Mutations at the interface of a nanobody with MsrA

The surface that the nanobody covers on peptide methionine sulfoxide reductase MsrA has three parts: a recess where tryptophan and tyrosine rings surround a cysteine, a loop rich in small residues, and a helical patch of proline, tyrosine and leucine. All structures and binding effects described here come from computation, not measurement.

Target sequence: MNPSQSPSHTPDSRRREVATLGGGCFWCTEAVFNEICGVETVVSGYSGGELANPTYQQVSTGTTGHAEVVQITFNPDQISFRELLDVFFATHDPTTRNRQGADVGPQYRSIILYHTLDQKETAEAVITELNTANLWSAPIVTEVEPFQVFYPAEAYHHDYFKRNPRQPYCQLVIAPKIAKVRKKQGVKLKAV

Starting nanobody sequence: DVQLVESGGGLVQAGGSLRLSCAASGFTLNDYSMYWGRQAPGKGREWVSGIVVKENYIAYAKSVKGRFTISRDNAKNTLYLQMNNLKPEDTALYYCARLDAYNRGYDYWGQGTQVTVSS

The predicted pose of the binder on its target:
């Protein structure tokens, strides 16, 4: 009888994890996470409400329960979910209910839609740590809810910042967030 | 009603300076990101400079960086544009605007103040 082969471990060079995060206008959130090494895709869309297949116009009424979110596919061996959350909290105001700056409405709320219990536990731990660090003048109000369904946004929203860099919103809302992420220590960034 | 009233324009020689003012009414200036734009004869509107709400972020177009300074006085509810080392190509109608992110792509702006730079 032939001896058995030694067990082998196949490297998991294609590990992927998905995160769904809302931090205000998804043009902003999309542009921020597209700067991050280990992030493979960033898709703007709607989640957290019950209306199926919503349009941008319907979500913009503030009545659908949906948030503007990005769905991020990332390699957890290159960047962890915790590191994604460090970027997330550094690049939006997590203390304003149903608002992000001048963007008022529940579609702009701070929300983490977790895909696993590990994501839930990590999000809650990060929020506790940040509240303890007293980094804002008010407590974090970010919702931590189970992910259910994601609806991709219309094609004209995709890569909005890259396509419209000279618009005042891009210069005054998006560009400052990108500058902030590019100054952040401990996160590896894609080349400019 | 939201109103933006620009003033301080005029005729100035190349190399000179002007200070534009934008008096805001109907809203609190510091609650919004604000910007200056301009429109030269025969050209489209051009972004000039902006200041982000309650943040230390100010942006300038390449054509004016180092020469123009945006600022605001929250007590007077007024936005300013200090324009130094003016060039004939700075000749334009200058308008201030309030970024209205709620209505994306729709901003409030004033009627503008004319700046004419002679050579």
């Amino acid at each position: 009888m032939n001896p058995s082969q030694s067990p082998s471990h196949t490297p998991d060079s294609r590990r992927r994890e998905v995160a769904t995060l809302g931090g205000g206008c998804f043009w902003c959130t999309e542009a921020v996470f597209n700067e991050i090494c280990g992030v493979e895709t960033v898709v703007s869309g709607y989640s957290g409400g019950e209306l199926a297949n919503p349009t941008y116009q319907q979500v913009s009424t503030g009545t659908t329960g949906h948030a503007e979110v990005v769905q991020i596919t990332f390699n957890p061996d290159q960047i962890s979910f915790r590191e994604l959350l460090d970027v997330f909290f550094a690049t939006h105001d997590p203390t304003t209910r149903n608002r992000q700056g001048a963007d008022v409405g529940p579609q702009y709320r701070s929300i983490i839609l977790y895909h696993t219990l590990d994501q839930k536990e990590t999000a809650e731990a990060v929020i506790t740590e940040l509240n303890t660090a007293n980094l804002w003048s008010a407590p974090i109000v970010t919702e931590v809810e189970p992910f259910q369904v994601f609806y991709p946004a219309e094609a004209y929203h995709h890569d909005y910042f890259k396509r419209n860099p000279r618009q005042p919103y891009c210069q005054l809302v998006i560009a400052p967030k990108i500058a902030k992420v590019r100054k952040k220590q401990g996160v590896k960034l894609k080349a400019v | 009603d939201v109103q933006l009233v620009e003033s301080g324009g005029g005729l100035v020689q190349a190399g000179g300076s002007l200070r534009l003012s934008c008096a805001a009414s109907g809203f609190t200036l510091n609650d919004y990101s604000m910007y200056w734009g301009r429109q030269a004869p025969g050209k489209g509107r051009e972004w000039v400079s902006g200041i982000v709400v309650k943040e230390n972020y100010i942006a300038y177009a390449k054509s004016v960086k180092g020469r123009f300074t945006i600022s605001r006085d929250n007590a007077k509810n007024t936005l300013y544009l200090q324009m130094n080392n003016l060039k004939p190509e700075d000749t334009a109608l200058y308008y201030c605007a309030r970024l209205d992110a709620y209505n994306r792509g729709y901003d409030y702006w004033g009627q503008g103040t004319q700046v004419t730079v002679s050579s």

Residues are numbered sequentially along each chain, not by an antibody scheme. Every round mutates the incumbent, the best binder so far, and is compared with it.

Round 1 tests M34W/R104W. Binder M34 in CDR1 only grazes target L172, while R104 in CDR3 lies against target C25, W27 and Y56, hydrogen-bonds to Y56 and forms a salt bridge with E68. The binder's predicted grip is loosened, and the incumbent stays. The variant has no reliable pose. Either tryptophan may be too bulky for its site, but their effects cannot be separated.

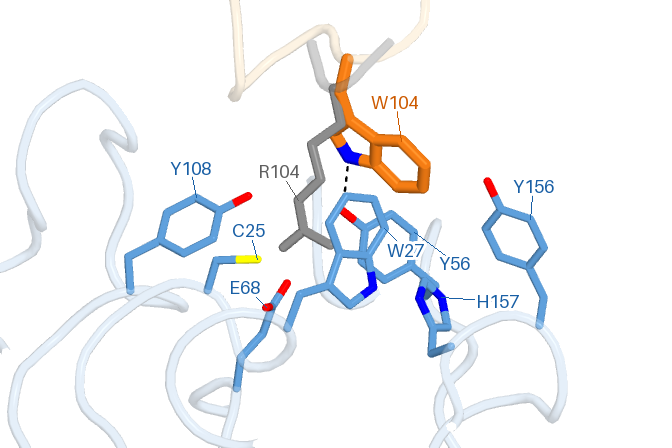
R104W near target C25, W27, Y56 and E68, with the old side chain gray, the new one orange and target residues blue. In every panel, a dashed line is a polar contact in that particular model; the text goes by what most predictions agree on, which may be fewer bonds.

Round 2 makes Y57M/A101V/Y102H. Binder Y57 in CDR2 rests on target P176, and in CDR3, A101 meets target Y169 and Y102 meets target V104. Introducing these mutations lowers predicted affinity, and they are dropped. No dependable binding geometry emerges to show which is responsible.

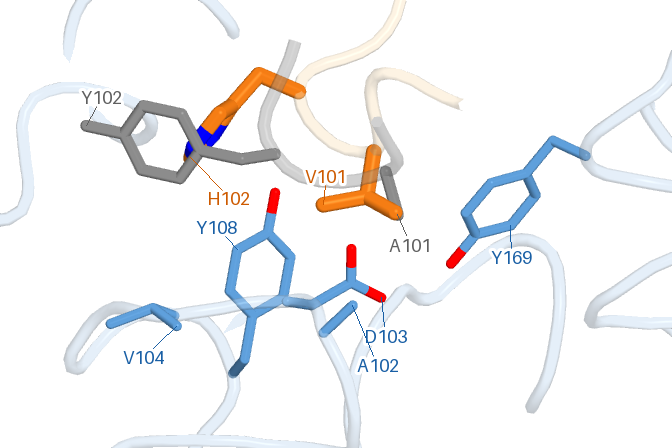
A101V/Y102H beside target A102, D103, V104, Y108 and Y169.

Round 3 applies Y35I/G50F/R104Y. Binder Y35 in CDR1 covers target P168 and L172, G50 in CDR2 brushes target L172, and R104 occupies the recess by target W27. The set leaves the nanobody a weaker binder in prediction and is not kept. The variant cannot be placed with confidence, so contacts offer no explanation.

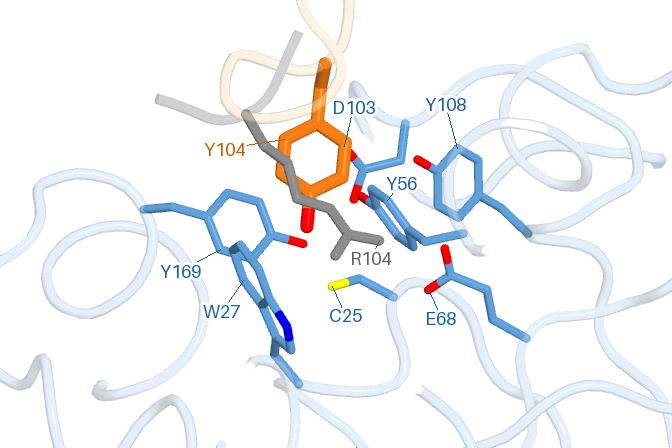
R104Y among target C25, W27, Y56 and E68.

Round 4 alters the binder by V52L/Y102S/R104I. V52 in CDR2 touches target L172, Y102 touches target V104, and R104 pairs with target E68 in the recess. The modelled grip is thereby loosened, and the starting design remains the incumbent. The pose is again uncertain, perhaps because contacts with all three parts of the surface change together.

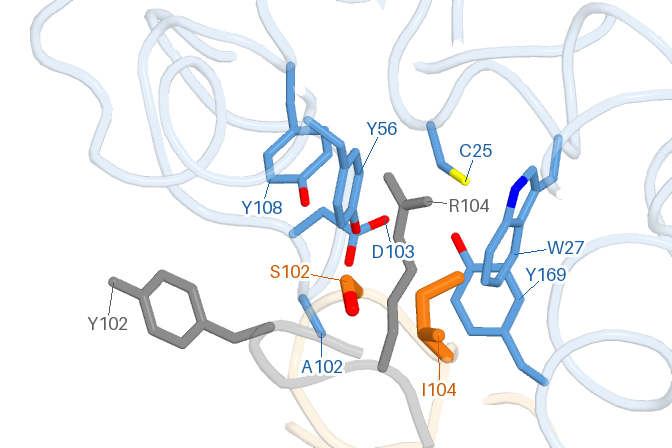
R104I/Y102S, with the variant laid onto the earlier pose, near target W27, Y56, D103 and Y108.

Round 5 tests S33I/L99I. Binder S33 in CDR1 touches target L172, and L99 in CDR3 lies on target P168 and Y169. Introducing the pair greatly raises predicted affinity, and the variant becomes the incumbent. I33 reaches target A102 as well as L172, while I99 keeps the leucine's partners. The pose shifts: binder A101 now sits against target V104 with a backbone-to-backbone hydrogen bond, and binder Y57 gains target L172. Binder Y35 and framework W47 lose that leucine, and R104 loses a hydrogen bond to target Y56. A larger nonpolar side chain at 33 plausibly bridges the target's loop and helical patch, although neither mutation is isolated here.

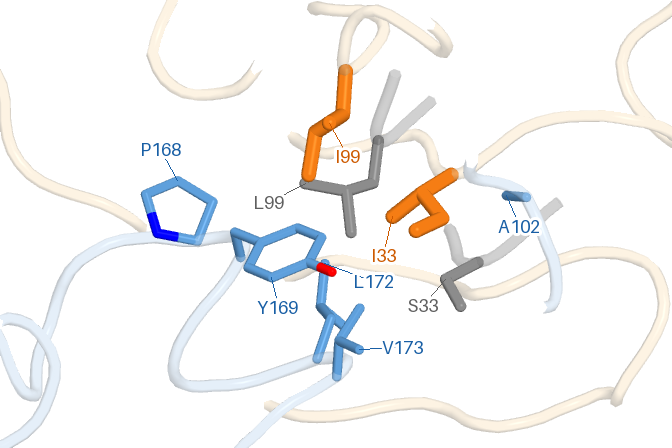
S33I/L99I with target A102, P168, Y169, L172 and V173.

Round 6 makes R104Y alone. The arginine now contacts target C25, W27 and Y169, with a backbone hydrogen bond to Y56, a hydrogen bond to Y108 and a salt bridge with D103. The mutation leaves a far weaker predicted binder and is discarded. The tyrosine finds no lasting contact, and binder A101 and Y102 both lose target V104, although Y102 gains packing against target Y108. A rigid aromatic ring probably fits this site poorly and unsettles the neighbouring stretch of CDR3.

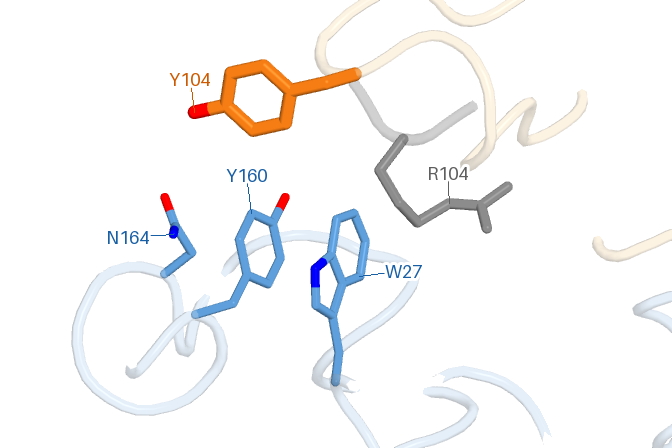
R104Y, with the old binder laid onto the new pose, near target W27, Y160 and N164.

Round 7 alters the binder by V52F/A101M. V52 rests on target L172, and A101 holds the backbone bond to target V104. The computed grip is greatly loosened, and the incumbent stands. With no reliable pose, crowding by one or both larger side chains is only a possibility.

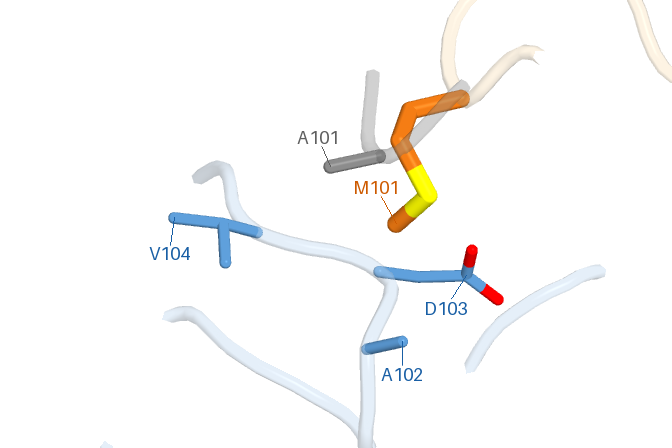
A101M next to target A102, D103 and V104.

Round 8 applies Y57V/R104M. Binder Y57 spans target L172 and P176, and R104 makes its polar links to target Y56, D103 and Y108. Introducing the pair sharply lowers predicted affinity, and neither is kept. V57 hardly reaches the helical patch, and M104 lies against target W27 and Y56 without polar bonds. Binder I33 gains target Y169, but A101 loses target V104 and Y102 loses its backbone bond to target Q107. Thinner cover of the patch and release of the target loop may both contribute.

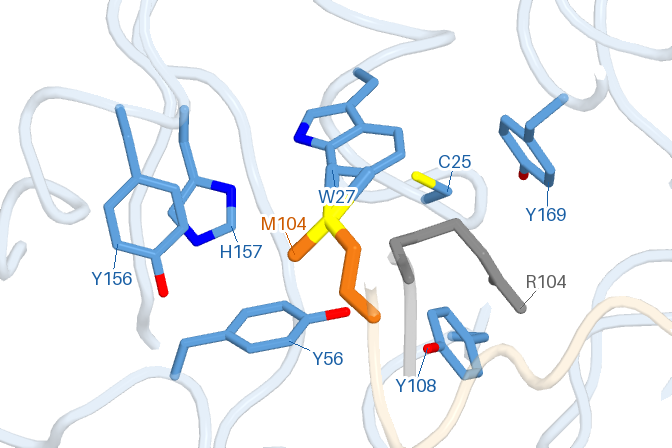
R104M among target C25, W27, Y56, Y108 and Y169.

Round 9 tests I33A/G105F. Binder I33 bridges target A102 and L172, whereas binder G105 in CDR3 has no consistent contact. The pair leaves a much weaker binder by computation and is dropped. A33 only skims its partners, while F105 meets target W27, Y56, Y156, H157 and Y160. Binder R104 loses its salt bridge with target D103 but gains a hydrogen bond to target Y56, and binder W47 and Y57 add contacts on the helical patch. Lost packing at 33 may outweigh these gains, though the phenylalanine could carry its own cost.

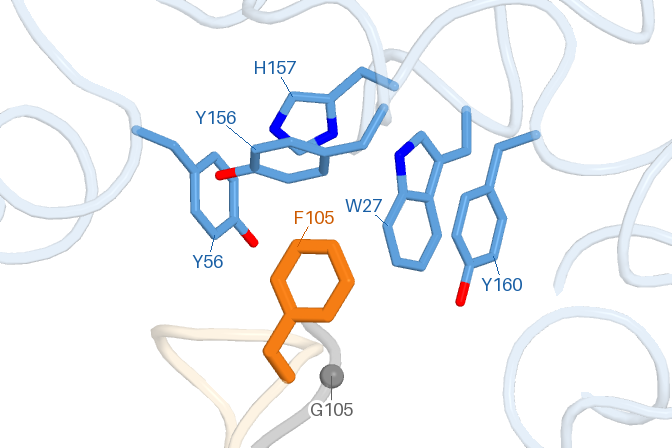
G105F with target W27, Y56, Y156, H157 and Y160.

Round 10 alters the binder by A101F/R104T. A101 lies against target V104, and R104 fills the recess at target C25 and W27. The predicted grip is greatly loosened, so the incumbent is retained. In a shifted pose, F101 meets target W27 and Q167, and T104 has no stable partner. Binder Y102 leaves target V104, Q107 and Y108 for C25 and W27. CDR3 appears to have lost its alignment with the target loop, through either mutation or both.

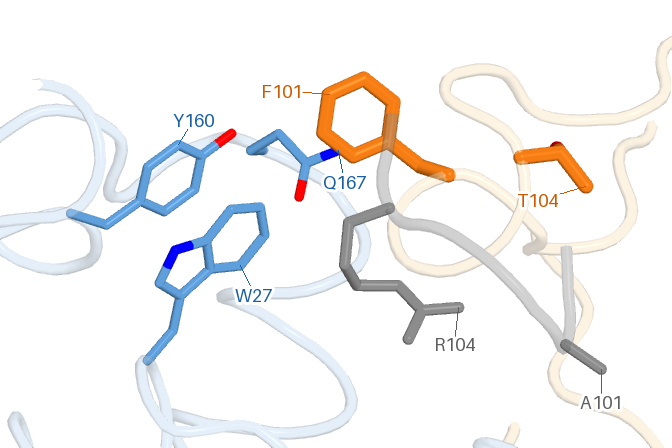
A101F/R104T, with the old binder laid onto the new pose, near target W27, Y160 and Q167.

Round 11 makes G105L, replacing the binder glycine that has no regular partner. Introducing it raises predicted affinity, and it is carried forward. L105 settles against target W27, Y56 and Y156, while binder I33 gains target Y169 and W47 regains target L172. Leucine probably buries aromatic surface that glycine leaves open. Since this position accepts a side chain, I33A becomes the likelier cause of the loss in round 9, although phenylalanine is never tested alone.

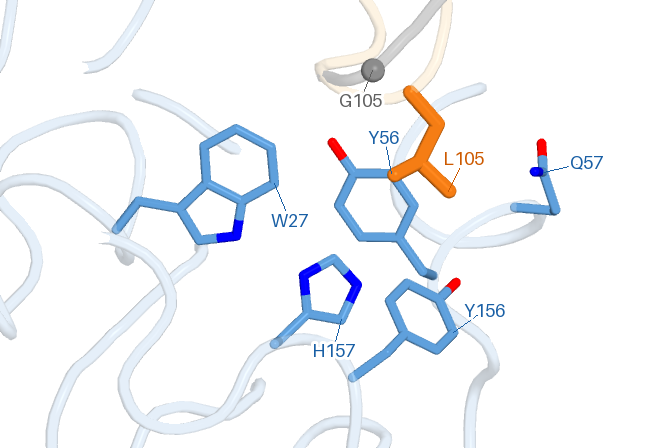
G105L beside target W27, Y56, Y156 and H157.

Round 12 tests I33N, where the binder's isoleucine contacts target A102, Y169 and L172. The mutation leaves a weaker predicted binder, and I33 stays. The asparagine makes only glancing contact with target A102, L172 and V173, and binder V53 picks up target A102. A polar amide seems a poor match for this nonpolar spot. Together with the serine and alanine variants, this suggests that position 33 needs both size and hydrophobicity.

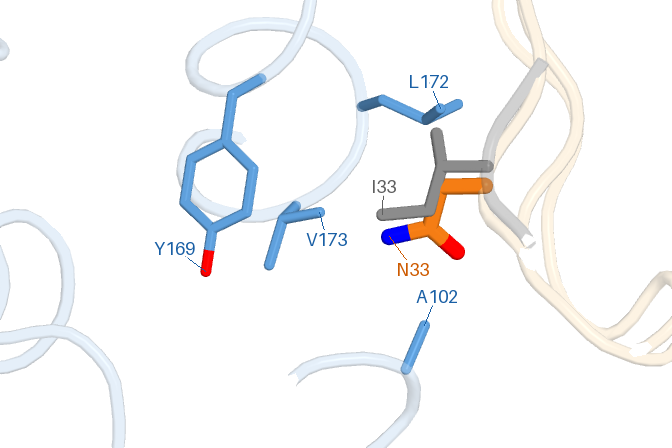
I33N with target A102, Y169, L172 and V173.

Round 13 alters the binder by V52R/V53L/D107H. V52 touches target L172, while V53 in CDR2 and D107 in CDR3 have no persistent contacts. The modelled grip is thereby tightened, and all three enter the incumbent. R52 still lies against target L172 and adds a hydrogen bond to its backbone, whereas L53 and H107 remain without partners. Binder Y102 gains target G105, N103 hydrogen-bonds to target Y56, and R104 packs against that same ring. Binder I99 loses target P168, and R104 loses its salt bridge with target D103. Arginine's nonpolar stem and hydrogen-bonding tip may suit position 52, but the gain could also come indirectly from the other two mutations.

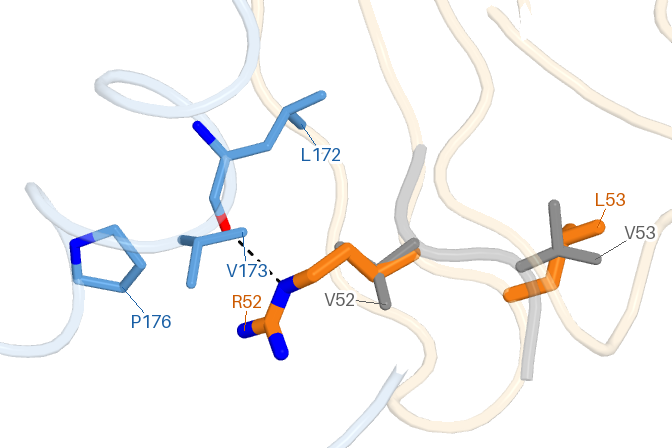
V52R/V53L near target L172, V173 and P176.

Round 14 applies A101K/L105T. Binder A101 bonds to the backbone of target V104, and L105 covers target W27, Y56 and Y156. Introducing the pair keeps predicted affinity about the same, and the incumbent stays. K101 preserves both the bond and the packing, T105 retains target W27 and Y56, and binder Y102 loses target G105. A main-chain bond can evidently survive a longer side chain at 101, and threonine may cover enough of the aromatic surface.

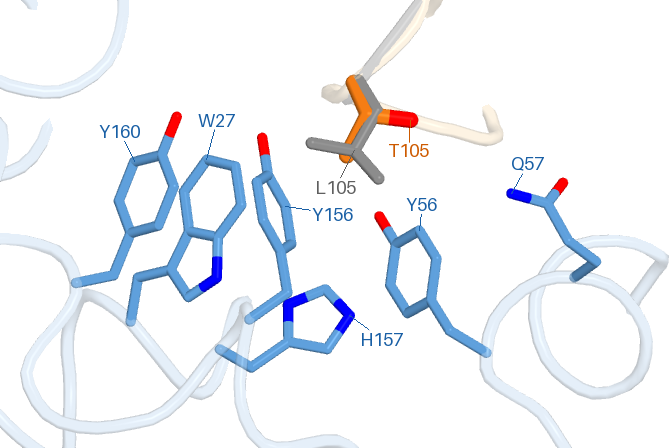
L105T beside target W27, Y56, Y156 and Y160.

Round 15 tests N103D/R104P. Binder N103 in CDR3 touches target Y56 and S60 and hydrogen-bonds to the former. R104 contacts target C25, W27, Y56 and Y169, with polar links to Y56, Y108 and E68. The pair leaves a roughly equal binder in prediction and is not adopted. The aspartate keeps the asparagine's contacts, while proline retains only target W27 and Y169. The contacts do not explain why losing arginine's polar links costs so little, but a positive charge at 104 appears dispensable in this setting.

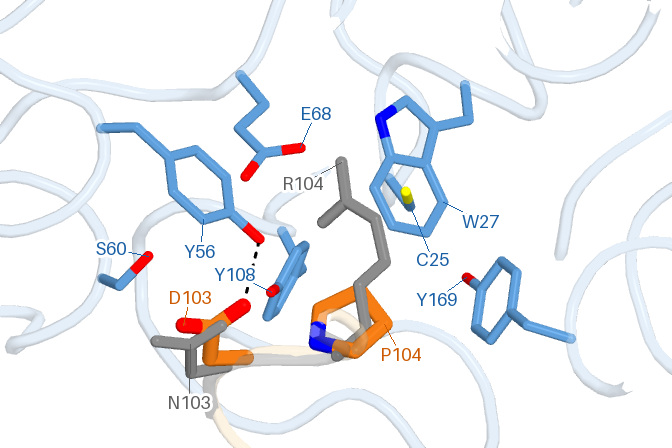
N103D/R104P among target W27, Y56, S60, E68 and Y169.

Round 16 alters the binder by I51L/R104K. I51 in CDR2 grazes target L172, and R104 sits in the recess, paired with target E68. The predicted grip stays about as it was, and the incumbent is unchanged. L51 remains peripheral. K104 contacts target W27, D103, Y108 and Y169, keeps the backbone bond to Y56 and forms a salt bridge with D103, while binder N103 loses its hydrogen bond to target Y56. Lysine seems to compensate by pairing with a different acid.

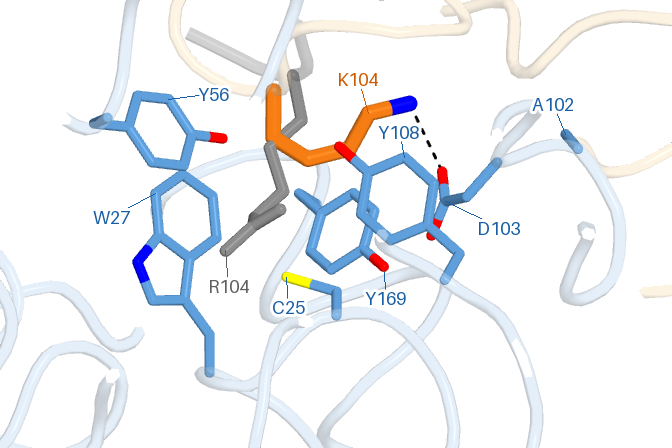
R104K with target W27, Y56, D103, Y108 and Y169.

Round 17 makes R52S/Y102V. Binder R52 packs against and bonds to target L172, while Y102 lies on target V104 and G105 and makes backbone hydrogen bonds to Q107 and Y108. Introducing the pair leaves computed affinity about level, and the incumbent is kept. S52 scarcely reaches target L172, and V102 loses the ring's packing but keeps both backbone bonds. Binder L53 gains target A102, and R104 loses its backbone bond to target Y56. The main chain probably matters more than the ring at 102, and R52 is unlikely to explain round 13 by itself.

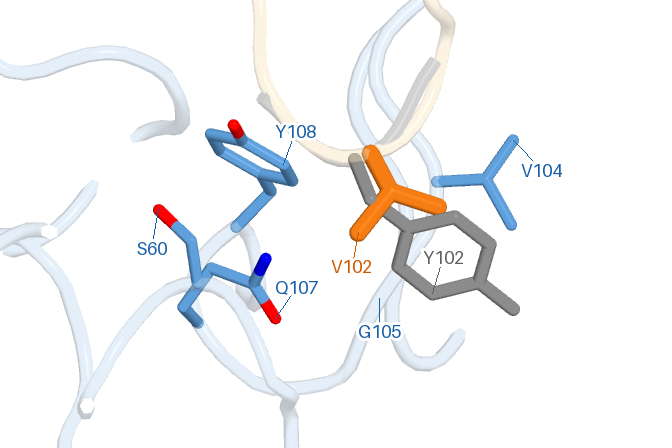
Y102V near target V104, G105, Q107 and Y108.

The best design overall is the incumbent from round 13, which carries S33I/V52R/V53L/L99I/G105L/D107H. It is predicted to bind far better than the starting nanobody, and its interface is modelled with confidence.

Final sequence: DVQLVESGGGLVQAGGSLRLSCAASGFTLNDYIMYWGRQAPGKGREWVSGIRLKENYIAYAKSVKGRFTISRDNAKNTLYLQMNNLKPEDTALYYCARIDAYNRLYHYWGQGTQVTVSS

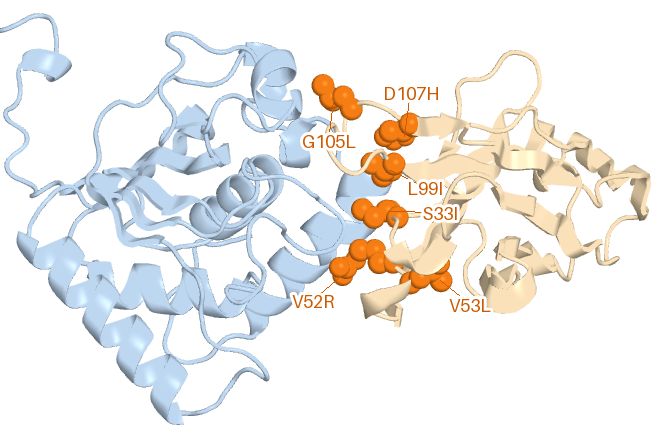
The whole final complex, with the target pale blue, the binder pale orange and side chains that differ from the start as orange spheres.

The predictions favor a binder that holds all three parts of this surface at once. On the helical patch around target P168, Y169 and L172, they favor nonpolar cover, most clearly isoleucine at binder position 33, supported by binder Y35, W47, Y57 and I99. Position 52 accepts arginine or serine, whereas leucine and phenylalanine appear only in weaker combinations. Along the target loop, they favor keeping the backbone hydrogen bonds of binder positions 101 and 102, which persist with alanine or lysine at 101 and tyrosine or valine at 102.

At the recess around target W27 and Y56, the predictions favor leucine over glycine at binder position 105, with threonine tolerated, and a hydrogen-bonding asparagine or aspartate at 103. Arginine suits 104, and lysine or proline serves about as well in the combinations tried. The changes to avoid are an aromatic ring at 104, a small or polar residue at 33, and combinations that pull CDR3 away from the backbone of the target loop.